# Substitutions in a minibinder against the repressor AcnR

The target is the HTH-type transcriptional repressor AcnR from Corynebacterium jeikeium: MPKVSDTDLAERKVEILSGARHCFATYGYDGATVARLEETIGKSRGAIFHHYGNKDQLFLEVAHEDMRKMAELAADEGLIGAIRTLVKSNDLTDWWGMRVEITRRVNIDPCFAAKWELDQLALRETVRTRLREQRASGRIRKDVEIETIAQTLELVLEGVLGRLAQRQGTEGLSDALDFVESALRSPGH

The starting design is an 85-residue minibinder: GPDEKYSVILKHGDRELVAYFDDLDVLPGVLDAVEEFLDSVADSPEEPILEANLGSYDIRLTSAEKIRRLVEILRVLDEEGGWEF

Modelled complex:
Amino acid sequence: MPKVSDTDLAERKVEILSGARHCFATYGYDGATVARLEETIGKSRGAIFHHYGNKDQLFLEVAHEDMRKMAELAADEGLIGAIRTLVKSNDLTDWWGMRVEITRRVNIDPCFAAKWELDQLALRETVRTRLREQRASGRIRKDVEIETIAQTLELVLEGVLGRLAQRQGTEGLSDALDFVESALRSPGH
Amino acid sequence: GPDEKYSVILKHGDRELVAYFDDLDVLPGVLDAVEEFLDSVADSPEEPILEANLGSYDIRLTSAEKIRRLVEILRVLDEEGGWEF
């Protein structure tokens, strides 16, 4: 039998998770039937669920991957930079639609809620670590607690998600994000 | 050692708690040890630091409050059963 390389396996996972995200965002968790998942992903249920077990585990992995990506962006660019990247993404509708489904699942699935909380805890710490590093390098104002700055940025993220959830446009958002970033700078920079 | 699937490393000053494990049956004992460690340094103004590698989760926490929240989360996961990181 042919050997599957680590690269081929990674590419297959990306295809499955991307299609699954689109399916969950489009039809909702309940509406993402196995048949619709097969159609959207372009793979058989055997190929999909060999790695993920069932629909609940597939949904969890999509949610985890989305949060992991957010954390990577936040570590590299800061939370405002991550928001800019998200807003420019062709997958914005899918990402926001998936977030709506995640919110609903948190209320009804304790295992999902716990794993989602684990991801949120990791993201929150990533944001604060970067803020501390940026302050230590002289880029961030010193007269406001790191926690206050972090919560402000997190509220901005939630506000952006809420606007996109209501299909509001992004006009003026870049200027608003610039204003927030300016408010964080050390005086005289 | 570092070849195990999972690790939890908790530091405060010169003190260190290190757990490497492959089997989640060990997790409740690890969590008990983490709580005991946190209790033992609770009066210090210096915050503990936790680093954990738990499957696809790579976590670093720099406050006792957040580390206790992690313990709560992991206890829920342990009680639910039938899961992996």

The site lies on target helices. One stretch runs from Pro110 to Arg132, with Cys111, Ala114, Leu118 and Leu121 offering nonpolar surface among charged Lys115, Glu117, Asp119 and Glu125. Target Glu61 and His64 form a neighbouring patch. The binder meets the site with strand 4, helix 2 and nearby loops. Every structure and every verdict on binding here is computed rather than measured.

## 1. V41T/R60Y/E80R/E84D

By the model, V41T/R60Y/E80R/E84D is about as likely to bind as the start, which remains the running best. In helix 2, binder Arg80 reaches target Cys111 as well as Pro110, but binder Ser56 loses its hydrogen bond to target His64. The other substituted positions keep their roles, so small gains and losses may cancel.

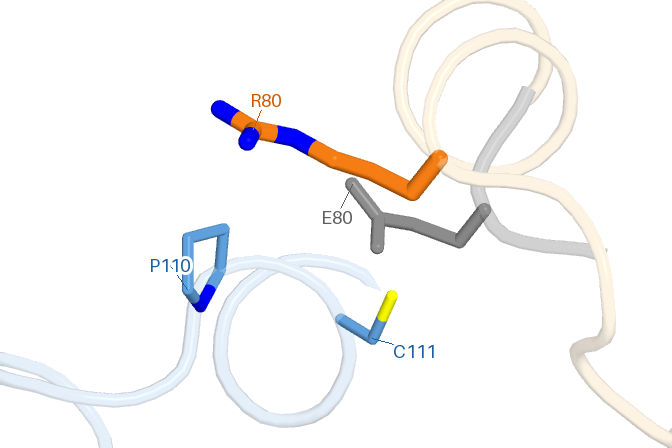
E80R beside target Pro110 and Cys111, with the old side chain gray, the new one orange and target residues blue. Dashes in these pictures mark polar contacts in a single prediction; the discussion ignores those that don't recur across predictions.

## 2. E80F

E80F makes binding slightly more likely in the model and becomes the running best. The binder's glutamate touches only target Pro110, whereas phenylalanine also covers Cys111. A nonpolar ring plausibly suits this patch better than a carboxylate, which prefers water.

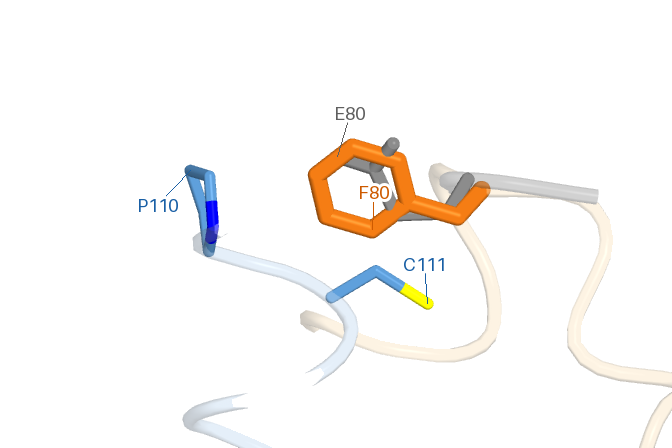
E80F next to target Pro110 and Cys111.

## 3. F85W

With F85W, the predicted chance of binding hardly moves, and the substitution is dropped. The binder's last residue leaves target Leu118 for Tyr52, Gln57 and Glu61, while binder Ser56 loses its hydrogen bonding to target His64. The larger ring seems to trade one resting place for another.

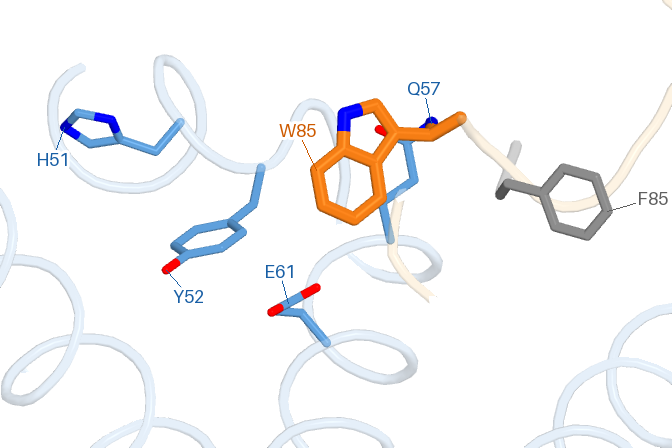
F85W near target His51, Tyr52, Gln57 and Glu61, with the old binder laid onto the new pose.

## 4. N53K/S56I/K66S

The model finds N53K/S56I/K66S far more likely to bind, making it the running best. Binder Ile56, in a loop, gives up serine's side-chain hydrogen bond but rests against target Glu61 and His64. In helix 2, binder Lys66 pairs with target Glu125 yet lies near positive Arg128 and Arg132. Serine hydrogen-bonds to Glu125 without that charge, possibly relieving repulsion. Binder position 53 makes no lasting contact. This candidate alone cannot apportion the credit.

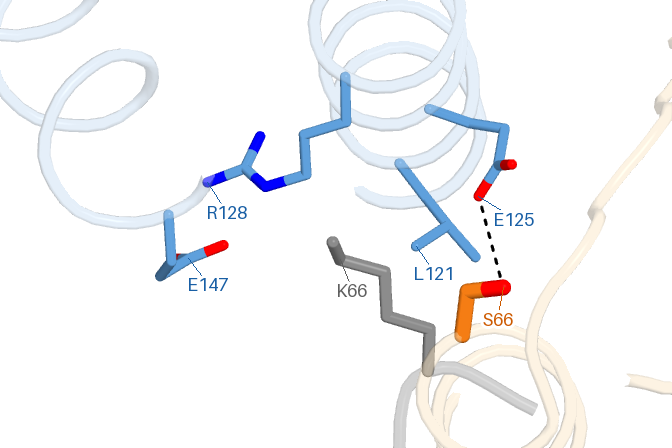
K66S with target Leu121, Glu125, Arg128 and Glu147.

## 5. I56S

The reversal I56S leaves the design about as likely to bind by the model, so Ile56 stays. Serine exchanges the packing for its former hydrogen bond to target His64. Isoleucine therefore looks unnecessary for the previous gain, which points toward K66S, although N53K is not excluded.

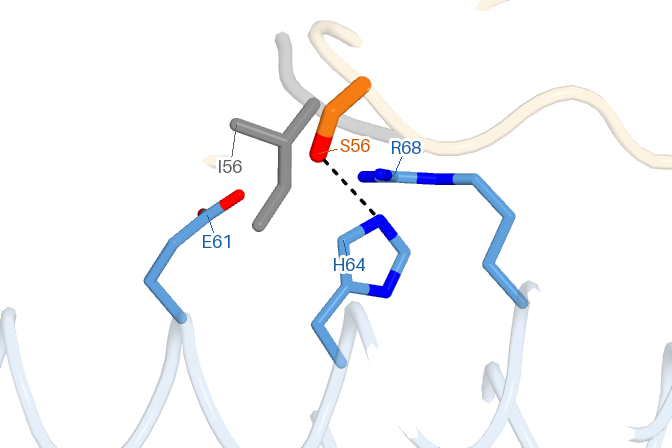
I56S beside target Glu61, His64 and Arg68.

## 6. G29D/D78K/W83Y/E84N

G29D/D78K/W83Y/E84N lowers the modelled likelihood of binding and is set aside. Binder Tyr83 lies against target Cys111 and Lys115, where tryptophan only grazes the lysine. Meanwhile binder Phe80 loses Cys111, and binder Ser66 and Arg69 lose target Glu125 and Leu121 respectively. Binder positions 29 and 78 stay off the interface, and no single substitution can be blamed.

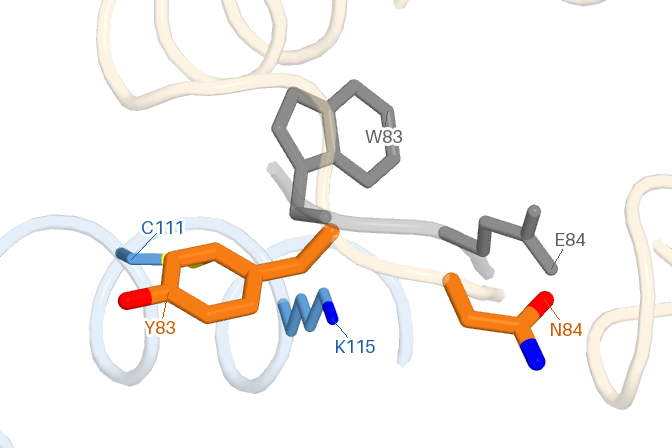
W83Y and E84N with target Cys111 and Lys115.

## 7. E51R/F80L/E84N

For E51R/F80L/E84N, the model sees binding as no more or less likely, and the running best stands. Binder Leu80 keeps target Pro110 but releases Cys111. Binder Asn84 retains the hydrogen bond to target Lys115, a backbone interaction that needs no particular side chain. Binder Arg51, on strand 3, has no stable target partner.

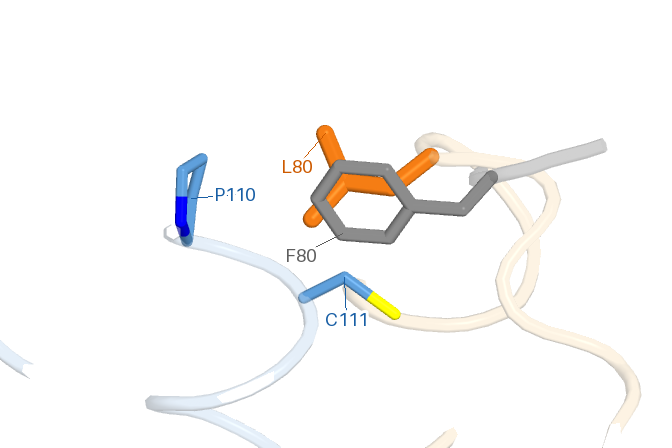
F80L against target Pro110 and Cys111.

## 8. F80Y

F80Y is predicted to be about as likely to bind as the running best and is not kept. Like leucine, the binder's tyrosine touches target Pro110 without Cys111, which binder Trp83 now contacts. The exact side chain at this end of helix 2 appears to matter little.

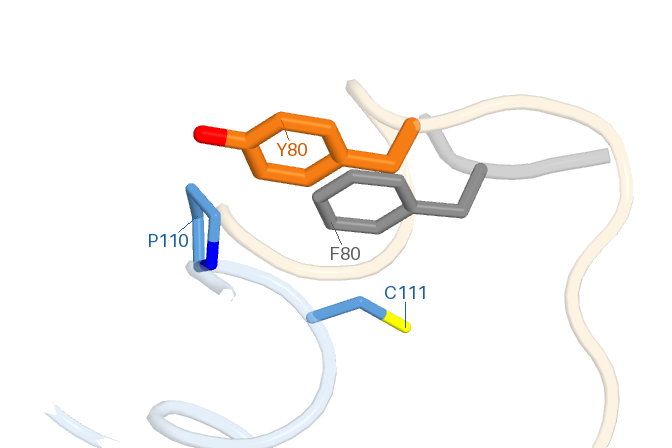
F80Y beside target Pro110 and Cys111.

## 9. I56K/Y57I/L70T

Binding becomes far less likely with I56K/Y57I/L70T, by the model, and the candidate is discarded. On strand 4, binder Tyr57 spans target His64, Leu118 and Asp119, while isoleucine scarcely reaches the first two. Binder Thr70 likewise only brushes target Leu121, against which leucine sits. Binder Lys56 gains a salt bridge to target Glu61, but this apparently cannot repay the lost central packing.

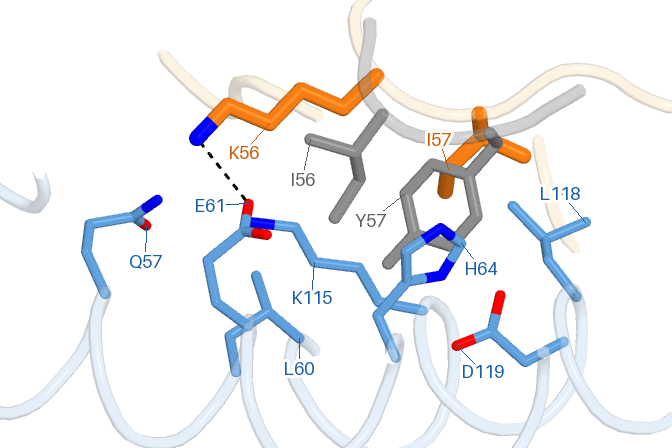
I56K and Y57I among target Glu61, His64, Leu118 and Asp119.

## 10. I73M

I73M gives a design that the model rates less likely to bind, so isoleucine stays. From helix 2, binder Ile73 contacts target Ala114, Glu117, Leu118 and Leu121, and methionine loses the leucines. Since both side chains are hydrophobic, shape is the probable cause: a compact, branched residue may fill this space better than a flexible one.

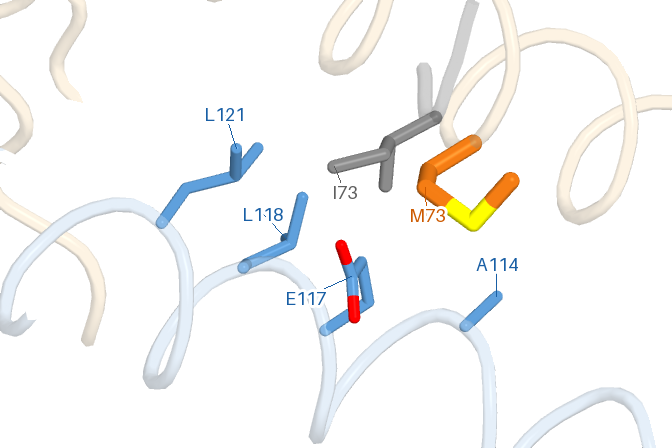
I73M with target Ala114, Glu117, Leu118 and Leu121.

## 11. V18I/F80L/W83L/E84N

V18I/F80L/W83L/E84N is more likely to bind, by the model, and takes over as the running best. Binder Asn84 adds a side-chain hydrogen bond to target Lys115, and binder Leu80 holds target Pro110. Neither Ile18 nor Leu83 of the binder steadily touches the target. F80L and E84N bring no gain in candidate 7, so their context seems to matter; perhaps a smaller residue at 83 lets the loop settle differently.

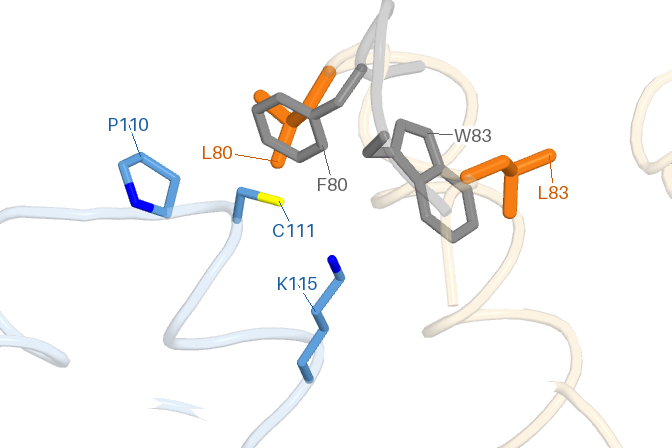
F80L and W83L near target Pro110, Cys111 and Lys115.

## 12. L77E

After L77E, the computed likelihood of binding falls, and leucine is retained. Binder Leu77, in helix 2, sits against target Cys111, Ala114 and Lys115. Glutamate forms a salt bridge with Lys115 but loses Cys111, and binder Asn84 loses its side-chain bond to that lysine. Stripping water from a charge here may cost more than the ion pair returns.

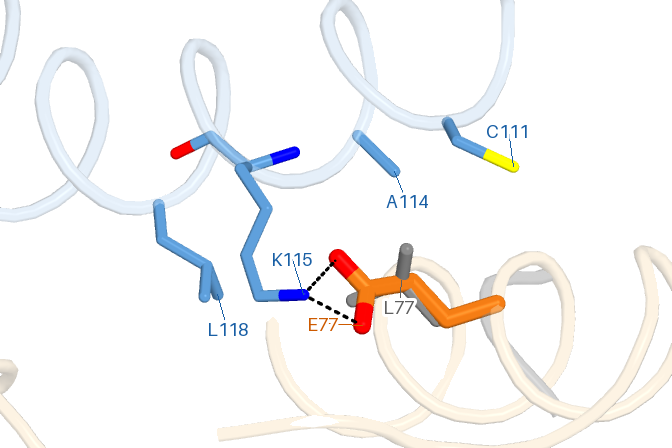
L77E among target Cys111, Ala114, Lys115 and Leu118.

## 13. P45E

P45E makes no real difference to the predicted chance of binding and is left behind. Neither proline nor glutamate at this binder loop position engages the target, consistent with the neutral result.

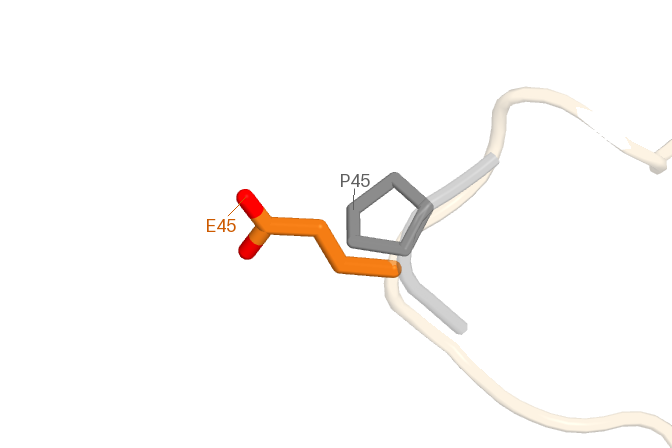
P45E, with no target residue close enough to draw.

## 14. L70I

The model judges L70I roughly as likely to bind as the running best, which is unchanged. Binder Ile70 meets target Leu118 and Leu121 more fully than leucine does in this design, but binder Leu74, a helical turn away, loses Leu118. Packing seems to be redistributed with little net gain.

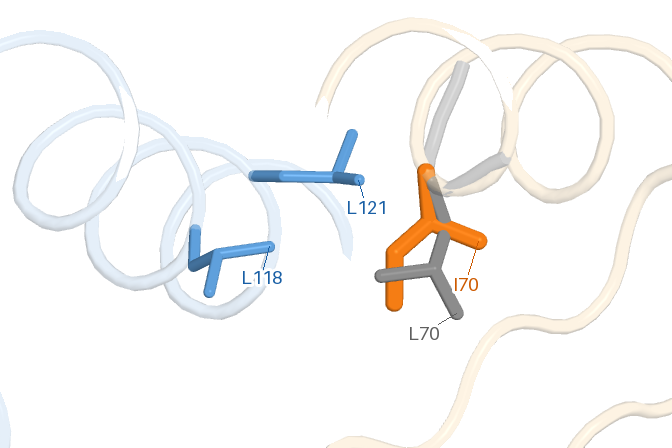
L70I beside target Leu118 and Leu121.

## 15. E16K/E51K/L70V/L80R

E16K/E51K/L70V/L80R is less likely to bind in the model and goes no further. Binder Val70 touches target Leu118 and binder Arg80 keeps target Pro110, yet binder Leu61 and Leu74 lose target Leu121 and Leu118 respectively. The new lysines lie outside the interface. Thinner packing or the added positive charge could be responsible, and this candidate cannot separate them.

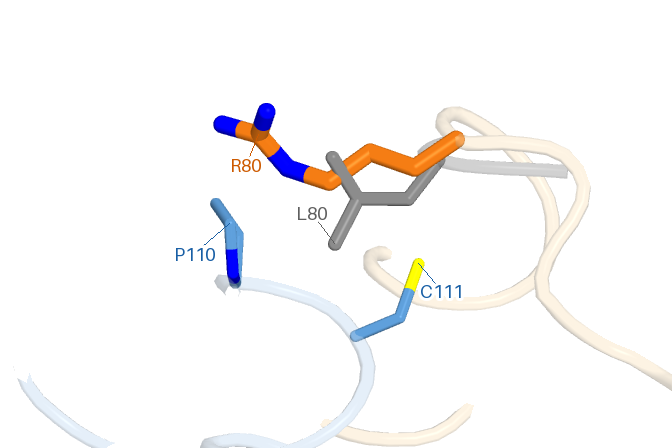
L80R next to target Pro110 and Cys111.

## 16. R60E

With R60E, modelled binding is about as likely as before, so arginine remains. Either side chain at this position on binder strand 4 only skims target Glu125, which probably explains why reversing the charge matters so little.

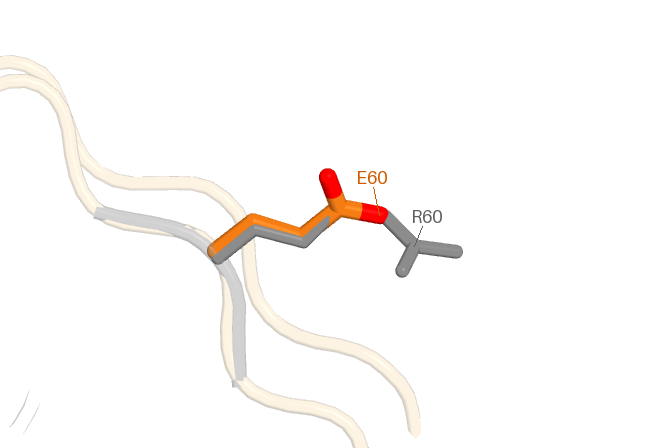
R60E, shown without target residues because none is near enough.

## 17. T62H/I73K/L77H/G82F

By the model, T62H/I73K/L77H/G82F is far less likely to bind, and the running best holds. The binder cannot be placed reliably, so its new contacts are unknown. The substitutions remove binder Thr62, which hydrogen-bonds to target Glu125, and put polar groups in place of binder Ile73 and Leu77, which flank target Ala114. A peripheral loop glycine also becomes bulky. Any of these could contribute.

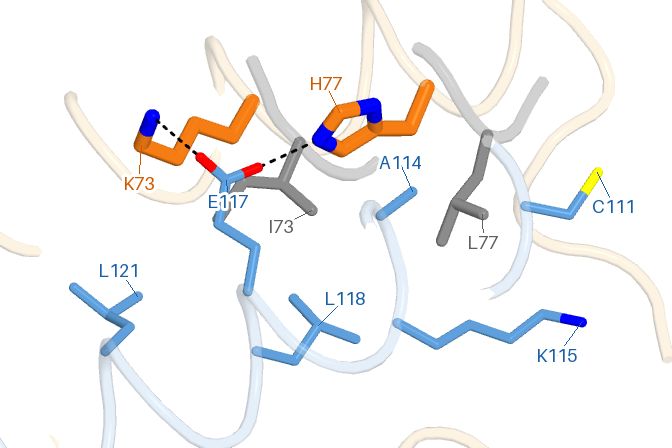
L77H and I73K with target Cys111, Ala114, Lys115, Glu117, Leu118 and Leu121.

## The final design and what AcnR wants

The overall best is candidate 11: GPDEKYSVILKHGDRELIAYFDDLDVLPGVLDAVEEFLDSVADSPEEPILEAKLGIYDIRLTSAESIRRLVEILRVLDELGGLNF

It differs from the start by V18I/N53K/S56I/K66S/E80L/W83L/E84N. The model places it confidently and finds it far more likely to bind than the starting design.

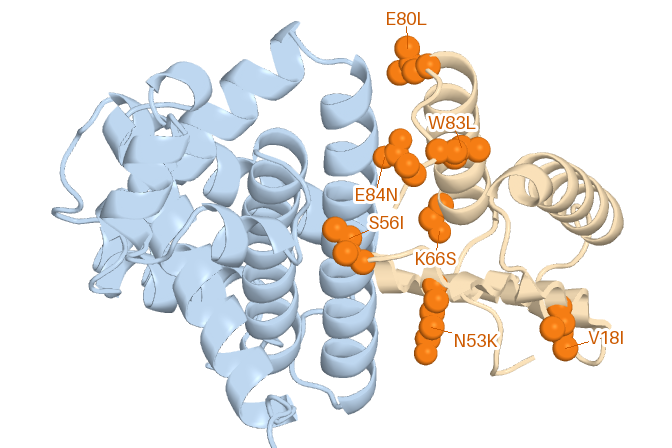
The final complex, with the target pale blue, the binder pale orange and side chains that differ from the start as orange spheres.

The predictions favor a hydrophobic helix face along target Cys111, Ala114 and Leu118, made of branched Ile73 and leucines at binder positions 74 and 77. Beside it, they favor keeping a large aromatic residue at binder position 57, bridging target His64 and Leu118, although that position is never varied alone. Binder Leu61 extends the packing to target Leu121, and leucine or an aromatic ring at binder position 80 covers target Pro110.

Around this core, the favored design pairs binder Thr62 with target Glu125, binder Arg69 with target Glu117, and binder Asn84 with target Lys115. A small neutral residue seems preferable at binder position 66, near the target's arginines, while position 56 accepts isoleucine or serine. The predictions argue against methionine at 73, glutamate at 77, and shrinking 57 and 70 together, even when a new salt bridge comes in exchange for the lost packing.